# Fitting a nanobody to a charged face of a galectin-4-like protein

The site on this galectin-4-like protein from Dendropsophus ebraccatus poses a problem of mixed chemistry. Arginines lie among acidic residues and tryptophans, so a binder must cover aromatic surface while pairing with charges of both signs. Any effect on binding described here is a prediction made by computer, as is every structure.

Target sequence: MMAKNHKSDQQEKTSPEAAMTLYASKGPYEAIFAANFGVYQSVTIIGHIPEDSNGLTVNLIKSKTCEIYHHLRIRLDENRTVRNSYLNGSWGIENWDTPVTGFERGKDFMMEIKNEGAGVSVYGNGIFSFSFNHRKPFNEIDTVQLSGDCKFYSLQF

Starting nanobody: EVQLVESGGGLVQTGGSLRLSCTASGSISSIYEMGWYRQVPGTQYELVAGITNDGQIYYEDSVKGRFTISRDNAKNTLYLQMNSLKPEDTGMYYCAGRLSPRDDSSWGQGTQVTVSS

In silico complex, binder last:
């Protein structure tokens, strides 16, 4: 499931490729950014969280090296949001917050992951949930991966 | 998957102490994160304290300075030393652990802590 990248040098502003329709299943799904994940650009994920869900994961990665620049996880069973990185063959220091905000079992969600320059901010249904600083240059991020105990409907970037 | 068994709960008066133990089926030095959670039935789990395999330790604010998390790798055991206990500390205490940051947590059965006034 890969968007064809036909980008010019001026394509990095606000016109992402069309949203990908997903098949209402828990994934995994993977998509390649058509343009760089630039400052103030967002990844938007729409889906549904079942009543018994343990949560979901979004990875922002550099696909060539399989490095995870942002490992973003909603852990509903732990009532925590957790974030980490997998760089140079090792996990970094884990950041987390509790309680989970913006994501609830039994509800539809719209998750927005916005590049703020210094890091990402994550929103659930418009409610700020958590942030996570960039640990390596964000212009190297080329791929988003989705997984978890939820139904994914669409991915837009 | 890691099997976890808690022990050491009980009834104690306010101001007293308890030590909880959590024994793992495998080597705890290879488990990325272990922690203690507590719950009053009908409420969400509250993270009490945690420790990562590189020794990073964290506490929930209301227990900081009273509770100490530690582990003994040779005994495959995680501990929670609970001092200066208050009635608000009453609840079921669970040990949980994750083999890696991407894994789901395994949970023990829980051990009851009751603090009387």
């Amino acid at each position: 499931m890969m968007a064809k990248n036909h980008k010019s040098d001026q394509q990095e502003k606000t016109s992402p490729e069309a949203a990908m329709t997903l098949y209402a299943s828990k994934g995994p799904y993977e998509a390649i950014f058509a343009a760089n994940f630039g400052v103030y650009q967002s990844v938007t994920i729409i889906g549904h969280i079942p009543e018994d869900s343990n949560g979901l994961t979004v990875n922002l990665i550099k696909s060539k090296t399989c490095e995870i620049y942002h490992h973003l996880r909603i852990r509903l069973d732990e009532n925590r949001t957790v974030r980490n990185s997998y760089l140079n063959g090792s996990w970094g220091i884990e950041n987390w917050d509790t309680p989970v905000t913006g994501f609830e079992r039994g509800k539809d969600f719209m998750m927005e992951i916005k590049n703020e320059g210094a890091g990402v901010s994550v929103y659930g249904n418009g409610i700020f949930s958590f942030s996570f600083n960039h640990r390596k240059p964000f212009n190297e991020i080329d791929t988003v991966q989705l997984s978890g105990d939820c139904k994914f409907y669409s991915l837009q970037f | 998957e890691v099997q976890l068994v808690e022990s050491g709960g009980g009834l104690v008066q306010t101001g007293g102490s308890l030590r909880l133990s959590c024994t793992a089926s495998g080597s705890i030095s290879s488990i990325y994160e272990m922690g203690w959670y507590r719950q009053v039935p009908g409420t969400q789990y509250e993270l009490v304290a945690g420790i990562t395999n590189d020794g990073q330790i964290y506490y929930e604010d209301s227990v900081k300075g009273r509770f100490t998390i530690s582990r003994d790798n040779a005994k495959n055991t995680l501990y929670l030393q609970m001092n200066s206990l208050k009635p608000e500390d009453t609840g079921m205490y669970y040990c949980a652990g994750r083999l890696s940051p991407r894994d789901d947590s395994s949970w023990g059965q829980g051990t009851q802590v009751t603090v009387s006034s």

Numbering is sequential along each chain and follows no antibody scheme. Each variant was made from the best design so far, and its changes were carried forward only where stated.

## 1. S30R and I31F

The nanobody's Ser30 and Ile31, both in CDR1, had no lasting contact with the target. Changing them together was predicted to be beneficial, and both changes were kept. Neither new side chain engaged the target, although framework Leu47 now rested against target Arg80. The contacts offered no direct explanation for the gain.

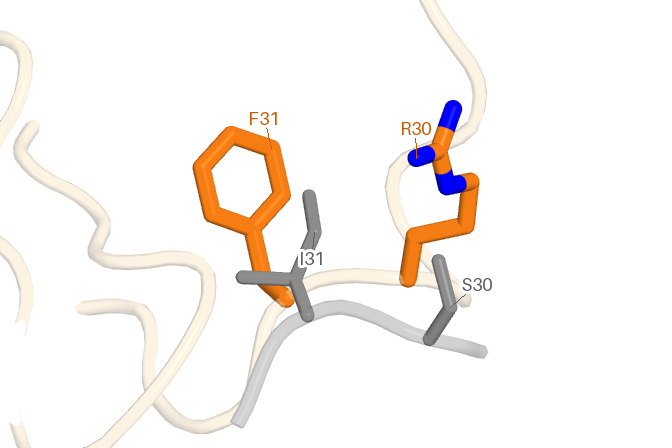
S30R and I31F, with old side chains gray and new ones orange; target residues, blue in the close-ups, are too distant to appear here. Dashes in these pictures mark polar contacts in a single prediction; the description keeps to bonds found in a majority of the models.

## 2. Y32I and R102N

In CDR1, Tyr32 grazed target Asn84, Gly92 and Glu94. In CDR3, Arg102 lay against target Trp91 and made a backbone hydrogen bond to target Arg73. The variant was far inferior by the score. It could not be placed reliably on the target, and neither change could be singled out.

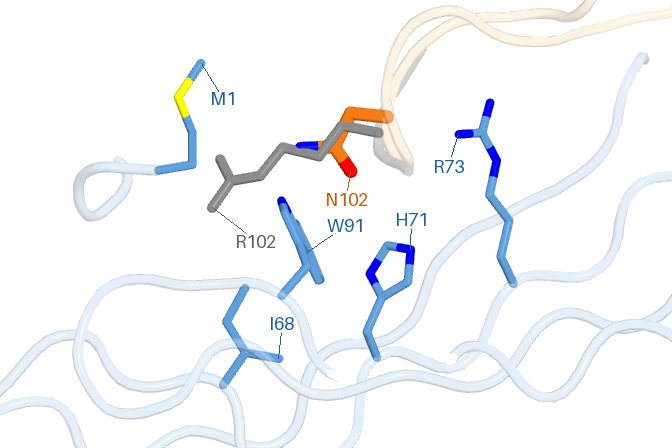
R102N beside target His71, Arg73 and Trp91.

## 3. Y58F and P101T

Tyr58 of CDR2 rested on target Trp96, while Pro101 of CDR3 met target Trp91 and formed a backbone hydrogen bond with target Arg75. These changes were expected to hurt greatly, and no dependable binding geometry emerged. Losing proline's rigid ring may have loosened CDR3, though the missing tyrosine hydroxyl could also have mattered.

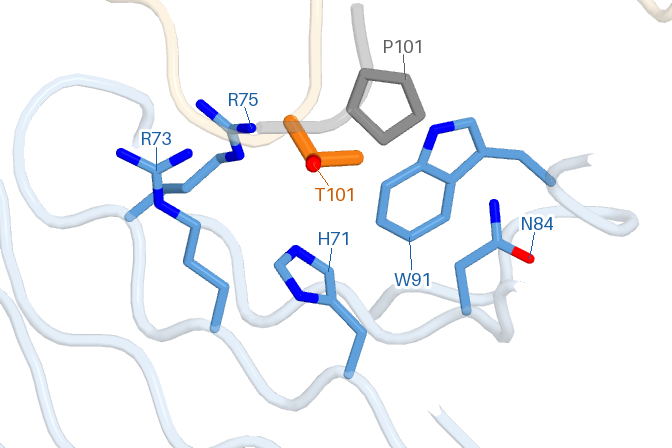
P101T, overlaid on the earlier pose, near target Arg73, Arg75 and Trp91.

## 4. Y58I and D104Y

The binder's Tyr58 touched target Trp96, and its Asp104 formed a salt bridge with target Arg73. The pair was predicted to be strongly deleterious, leaving the complex uncertain. Neutral tyrosine cannot replace a carboxylate's attraction to arginine, a plausible cost alongside the loss of the ring at position 58.

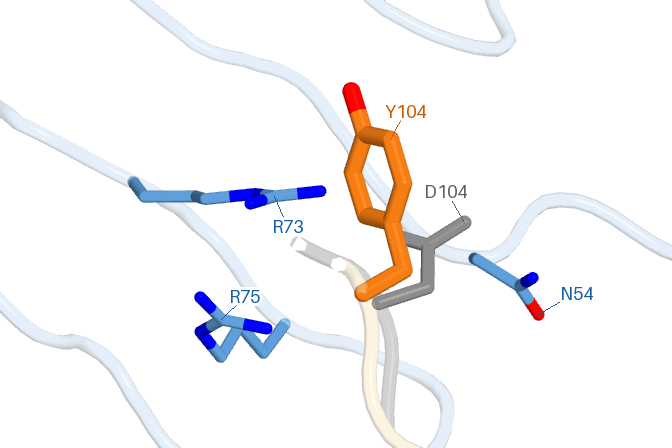
D104Y, superimposed on the earlier pose, with target Asn54, Arg73 and Arg75.

## 5. D104Y and S105W

These CDR3 neighbours both had polar partners on the target: Asp104 paired with Arg73, and Ser105 hydrogen-bonded to Glu78. By the score, the variant was much inferior, and its placement was unresolved. Bulky rings probably fitted poorly where short side chains had met charged groups.

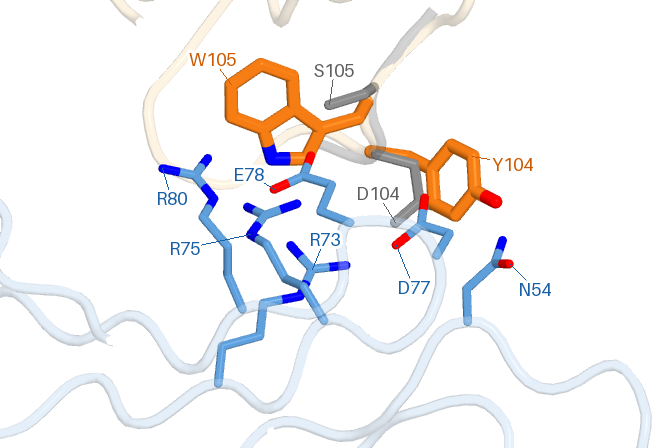
D104Y and S105W on the earlier pose, among target Arg73, Arg75, Asp77 and Glu78.

## 6. Y32M and R102E

Binder Tyr32 only brushed the target around Asn84 and Glu94, whereas binder Arg102 engaged target Arg73 and Trp91. Replacing both was expected to hurt badly. No trustworthy complex was obtained, but a carboxylate may be a poor neighbour for the electron-rich face of a tryptophan.

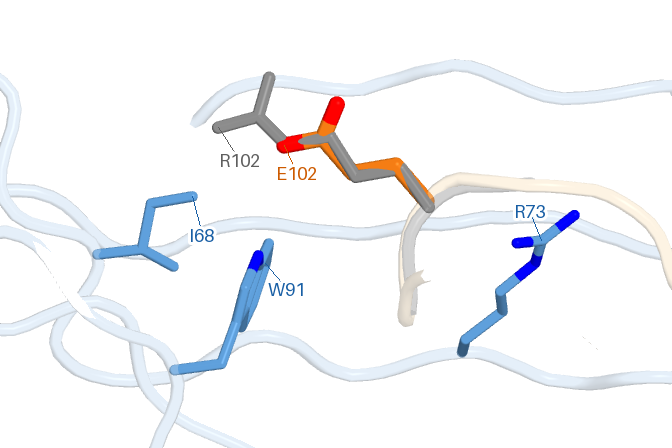
R102E next to target Ile68, Arg73 and Trp91.

## 7. R102I and S105Y

Within CDR3, Arg102 contacted target Arg73 and Trp91, and Ser105 bonded to target Glu78. The combination was predicted to be highly deleterious. With no settled binding mode, this variant alone could not distinguish crowding at position 105 from the loss of arginine.

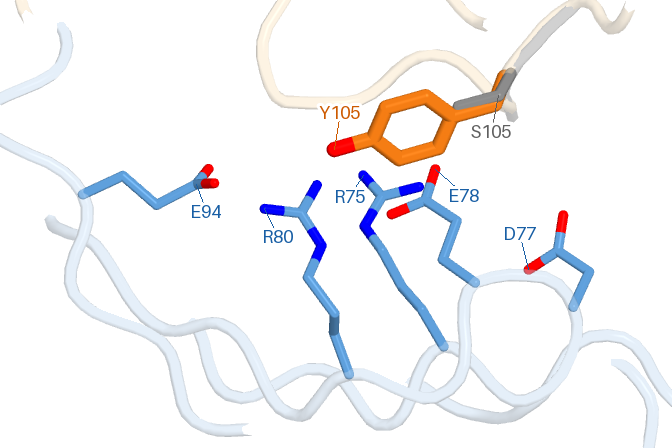
S105Y, laid over the earlier pose, near target Arg75, Asp77 and Glu78.

## 8. E33K and S105N

Glu33 of CDR1 formed a salt bridge with target Arg80 but also sat near the like charges of target Glu78 and Glu94. Binder Ser105 hydrogen-bonded to that same Glu78. The variant was inferior by the score.

Lys33 paired with target Glu94 and leaned on target Trp96, and Asn105 preserved the bond to Glu78. Elsewhere, binder Glu60 paired with target Arg80, binder Tyr37 bonded to target Glu78, and binder Tyr58 reached target Asp97. These gains apparently did not make up for losing the original salt bridge or the compact serine.

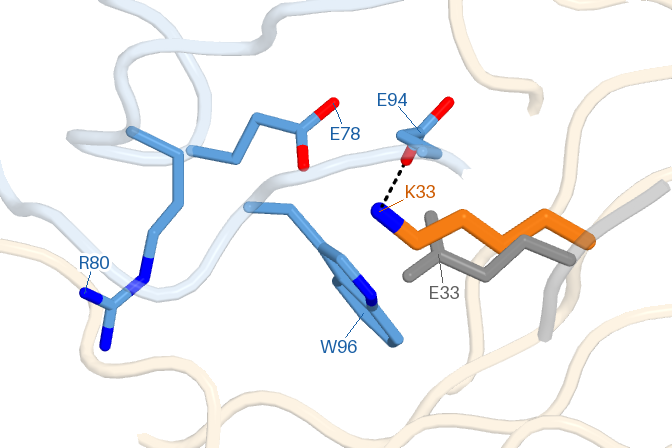
E33K among target Glu78, Arg80, Glu94 and Trp96.

## 9. P101A and D103S

Pro101 and Asp103 of CDR3 both made backbone hydrogen bonds to target Arg75, and the proline also touched target Trp91. The changes were expected to hurt severely, and the nanobody's position became uncertain. Backbone bonds can survive a change of side chain, so the damage may have come through altered loop shape or charge.

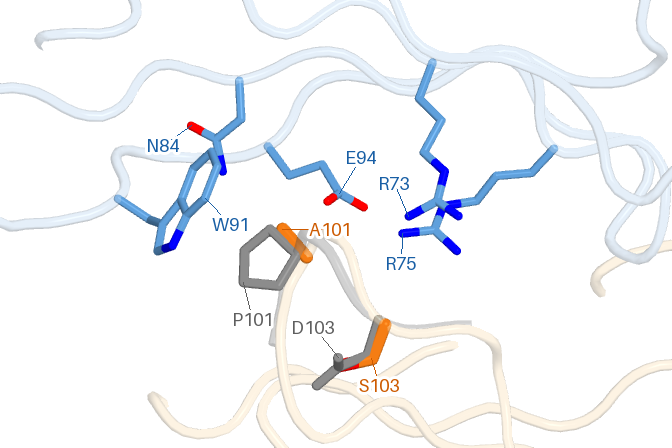
P101A and D103S, overlaid on the earlier pose, with target Arg73, Arg75 and Trp91.

## 10. R30S and Y58K

Binder Arg30, here returned to serine, had no stable partner, while binder Tyr58 lay on target Trp96. This variant was far superior by the score and became the best design so far, with Phe31 retained.

Ser30 made no steady contact, and Lys58 still lay against the tryptophan. Lysine can offer an aromatic ring both a hydrocarbon stem and a cation, which might have helped, but its effect was not separated from that of removing Arg30.

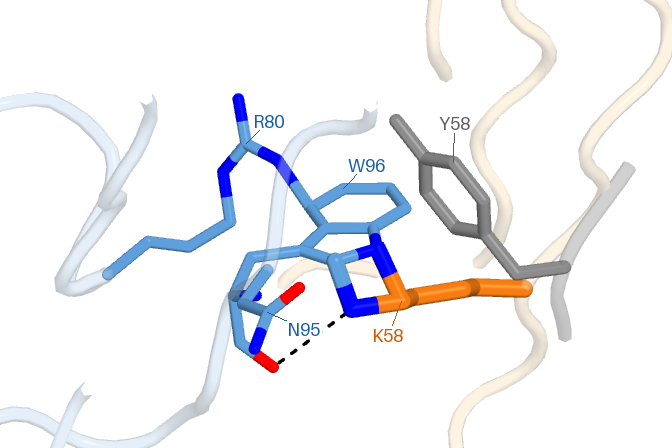
Y58K beside target Arg80, Asn95 and Trp96.

## 11. K58Y and S105T

The nanobody's Lys58 contacted target Trp96, and its Ser105 bonded to target Glu78. Changing both was predicted to be deleterious. Tyr58 stayed against the tryptophan, while Thr105 kept the bond, pressed against Glu78 and added a hydrogen bond to target Arg75. These richer contacts did not explain the decline, which could have come from either change.

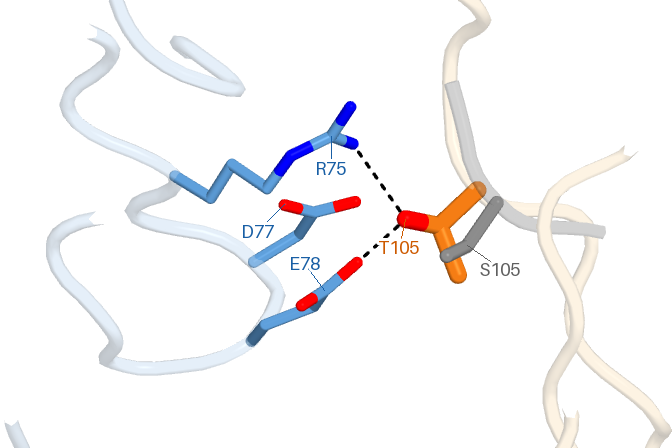
S105T with target Arg75, Asp77 and Glu78.

## 12. E33D and R102V

Binder Glu33 bridged to target Arg80, and binder Arg102 met target Arg73 and Trp91. Shortening both side chains was expected to hurt considerably, and gave no reliable arrangement of the proteins. Aspartate may have fallen short of Arg80, or valine may have covered too little of Trp91.

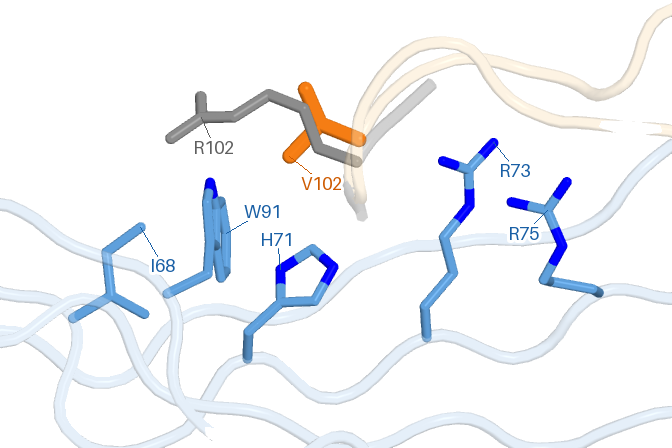
R102V near target His71, Arg73 and Trp91.

## 13. G50A and R98A

Gly50 of CDR2 had no persistent contact. Arg98 of CDR3 formed a salt bridge with target Glu94 and lay along target Arg75, despite the positive charges there and on target Arg80. The variant proved greatly inferior by the score and could not be positioned with confidence. Losing the salt bridge was a likely cost, though a methyl group at position 50 might also have disturbed the nanobody.

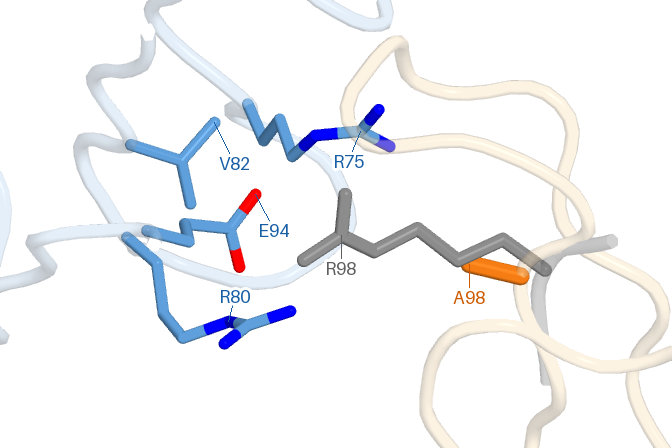
R98A, superimposed on the earlier pose, with target Arg75, Arg80, Val82 and Glu94.

## 14. Y32K and R102E

The binder's Tyr32 skimmed target Asn84 and Glu94, and its Arg102 adjoined target Arg73 and Trp91. A strongly deleterious effect was predicted, with no well-defined complex. The resemblance to variant 6 cast suspicion on Glu102, but both variants also removed Tyr32.

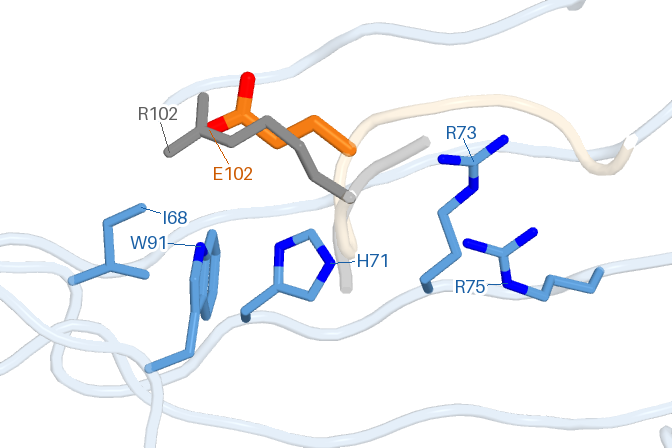
R102E alongside target His71, Arg73, Arg75 and Trp91.

## 15. R102N and S105D

In the binder, Arg102 covered target Trp91 and Ser105 shared a hydrogen bond with target Glu78. The two changes were expected to hurt a great deal. Although the new contacts could not be established, Asp105 would probably repel the glutamate, and a short polar asparagine would offer the tryptophan little.

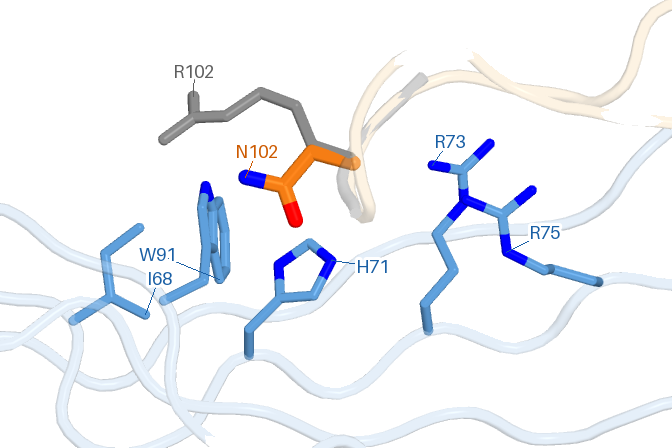
R102N on the earlier pose, near target Arg73, Arg75 and Trp91.

## 16. R102E and S105T

The same CDR3 residues were changed: Arg102, at target Arg73 and Trp91, and Ser105, at target Glu78. The result was far inferior by the score, with no credible placement. Thr105 had been compatible with a defined complex in variant 11, which pointed tentatively to Glu102 as the larger problem.

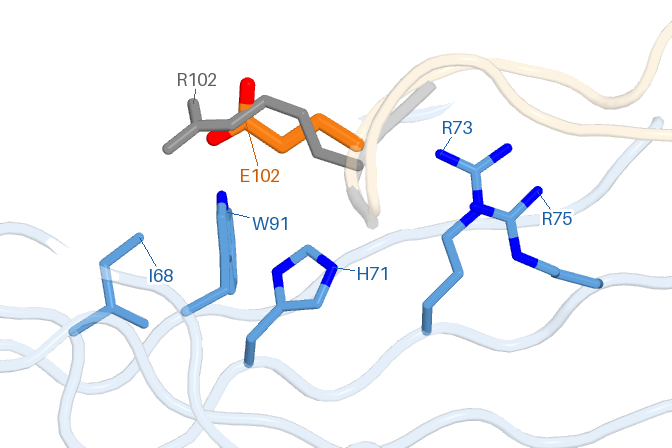
R102E with target Ile68, His71, Arg73 and Trp91.

## 17. Q56V and D103N

Gln56 of CDR2 made only glancing contact with target Glu94, and Asp103 of CDR3 had a backbone hydrogen bond to target Arg75. The pair was predicted to be very deleterious, and the binding geometry was left in doubt. As in variant 9, a negative charge was removed near the target's arginines, a possible cause that neither variant isolated.

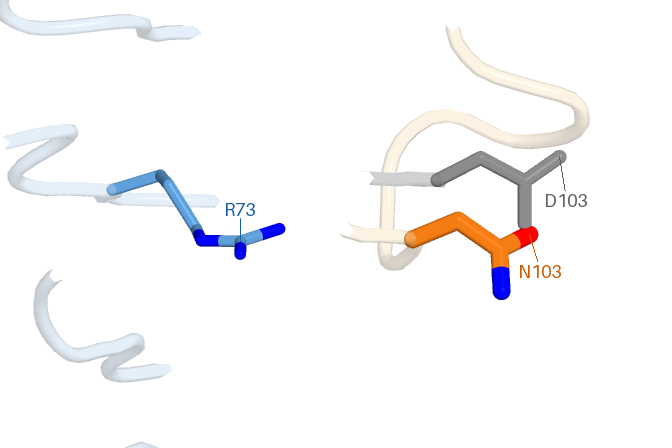
D103N beside target Arg73.

## 18. K58Y and R102I

Binder Lys58 rested on target Trp96, while binder Arg102 lay against target Trp91 with a backbone hydrogen bond to target Arg73. These changes were expected to help, and both were kept.

Tyr58 and Ile102 preserved all those contacts. Isoleucine may have supplied a well-shaped nonpolar surface for Trp91, suggesting that positive charge was dispensable there and that Tyr105 was the likelier liability in variant 7. Still, neither change was tested alone.

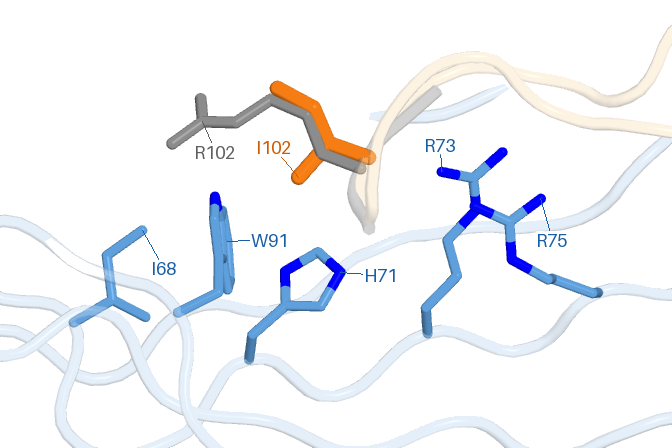
R102I among target Ile68, His71, Arg73, Arg75 and Trp91.

## The best design and what the target wants

Variant 18 was the best design overall, far superior to the start by the score and with a confidently predicted interface. Because positions 30 and 58 had reverted, it differed from the start only by I31F and R102I.

Final sequence: EVQLVESGGGLVQTGGSLRLSCTASGSISSFYEMGWYRQVPGTQYELVAGITNDGQIYYEDSVKGRFTISRDNAKNTLYLQMNSLKPEDTGMYYCAGRLSPIDDSSWGQGTQVTVSS

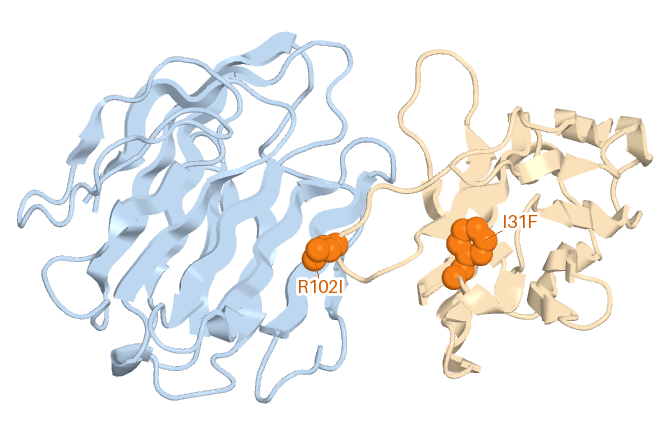
The whole final complex, with the target pale blue, the binder pale orange and side chains that differ from the start as orange spheres.

The predictions favor a CDR3 that holds target Arg73 and Arg75 through backbone hydrogen bonds from positions 101 to 103, with proline at 101 and aspartate at 103. Against target Trp91, they favor isoleucine or arginine at 102. Against target Trp96, either tyrosine or lysine served at 58, alongside framework Leu47. Framework Tyr37, Gln44, Tyr45 and Trp107 completed the modelled interface along the target loop from Asp77 to Asn79.

The favored charge pattern pairs binder Glu33, Arg98 and Asp104 with target Arg80, Glu94 and Arg73, respectively, with a small serine at 105 bonding to target Glu78. The predictions argue against disrupting those pairs, placing large or acidic residues at 105, or using glutamate, asparagine or valine at 102. Since every variant carried two changes, each of these preferences remains an inference.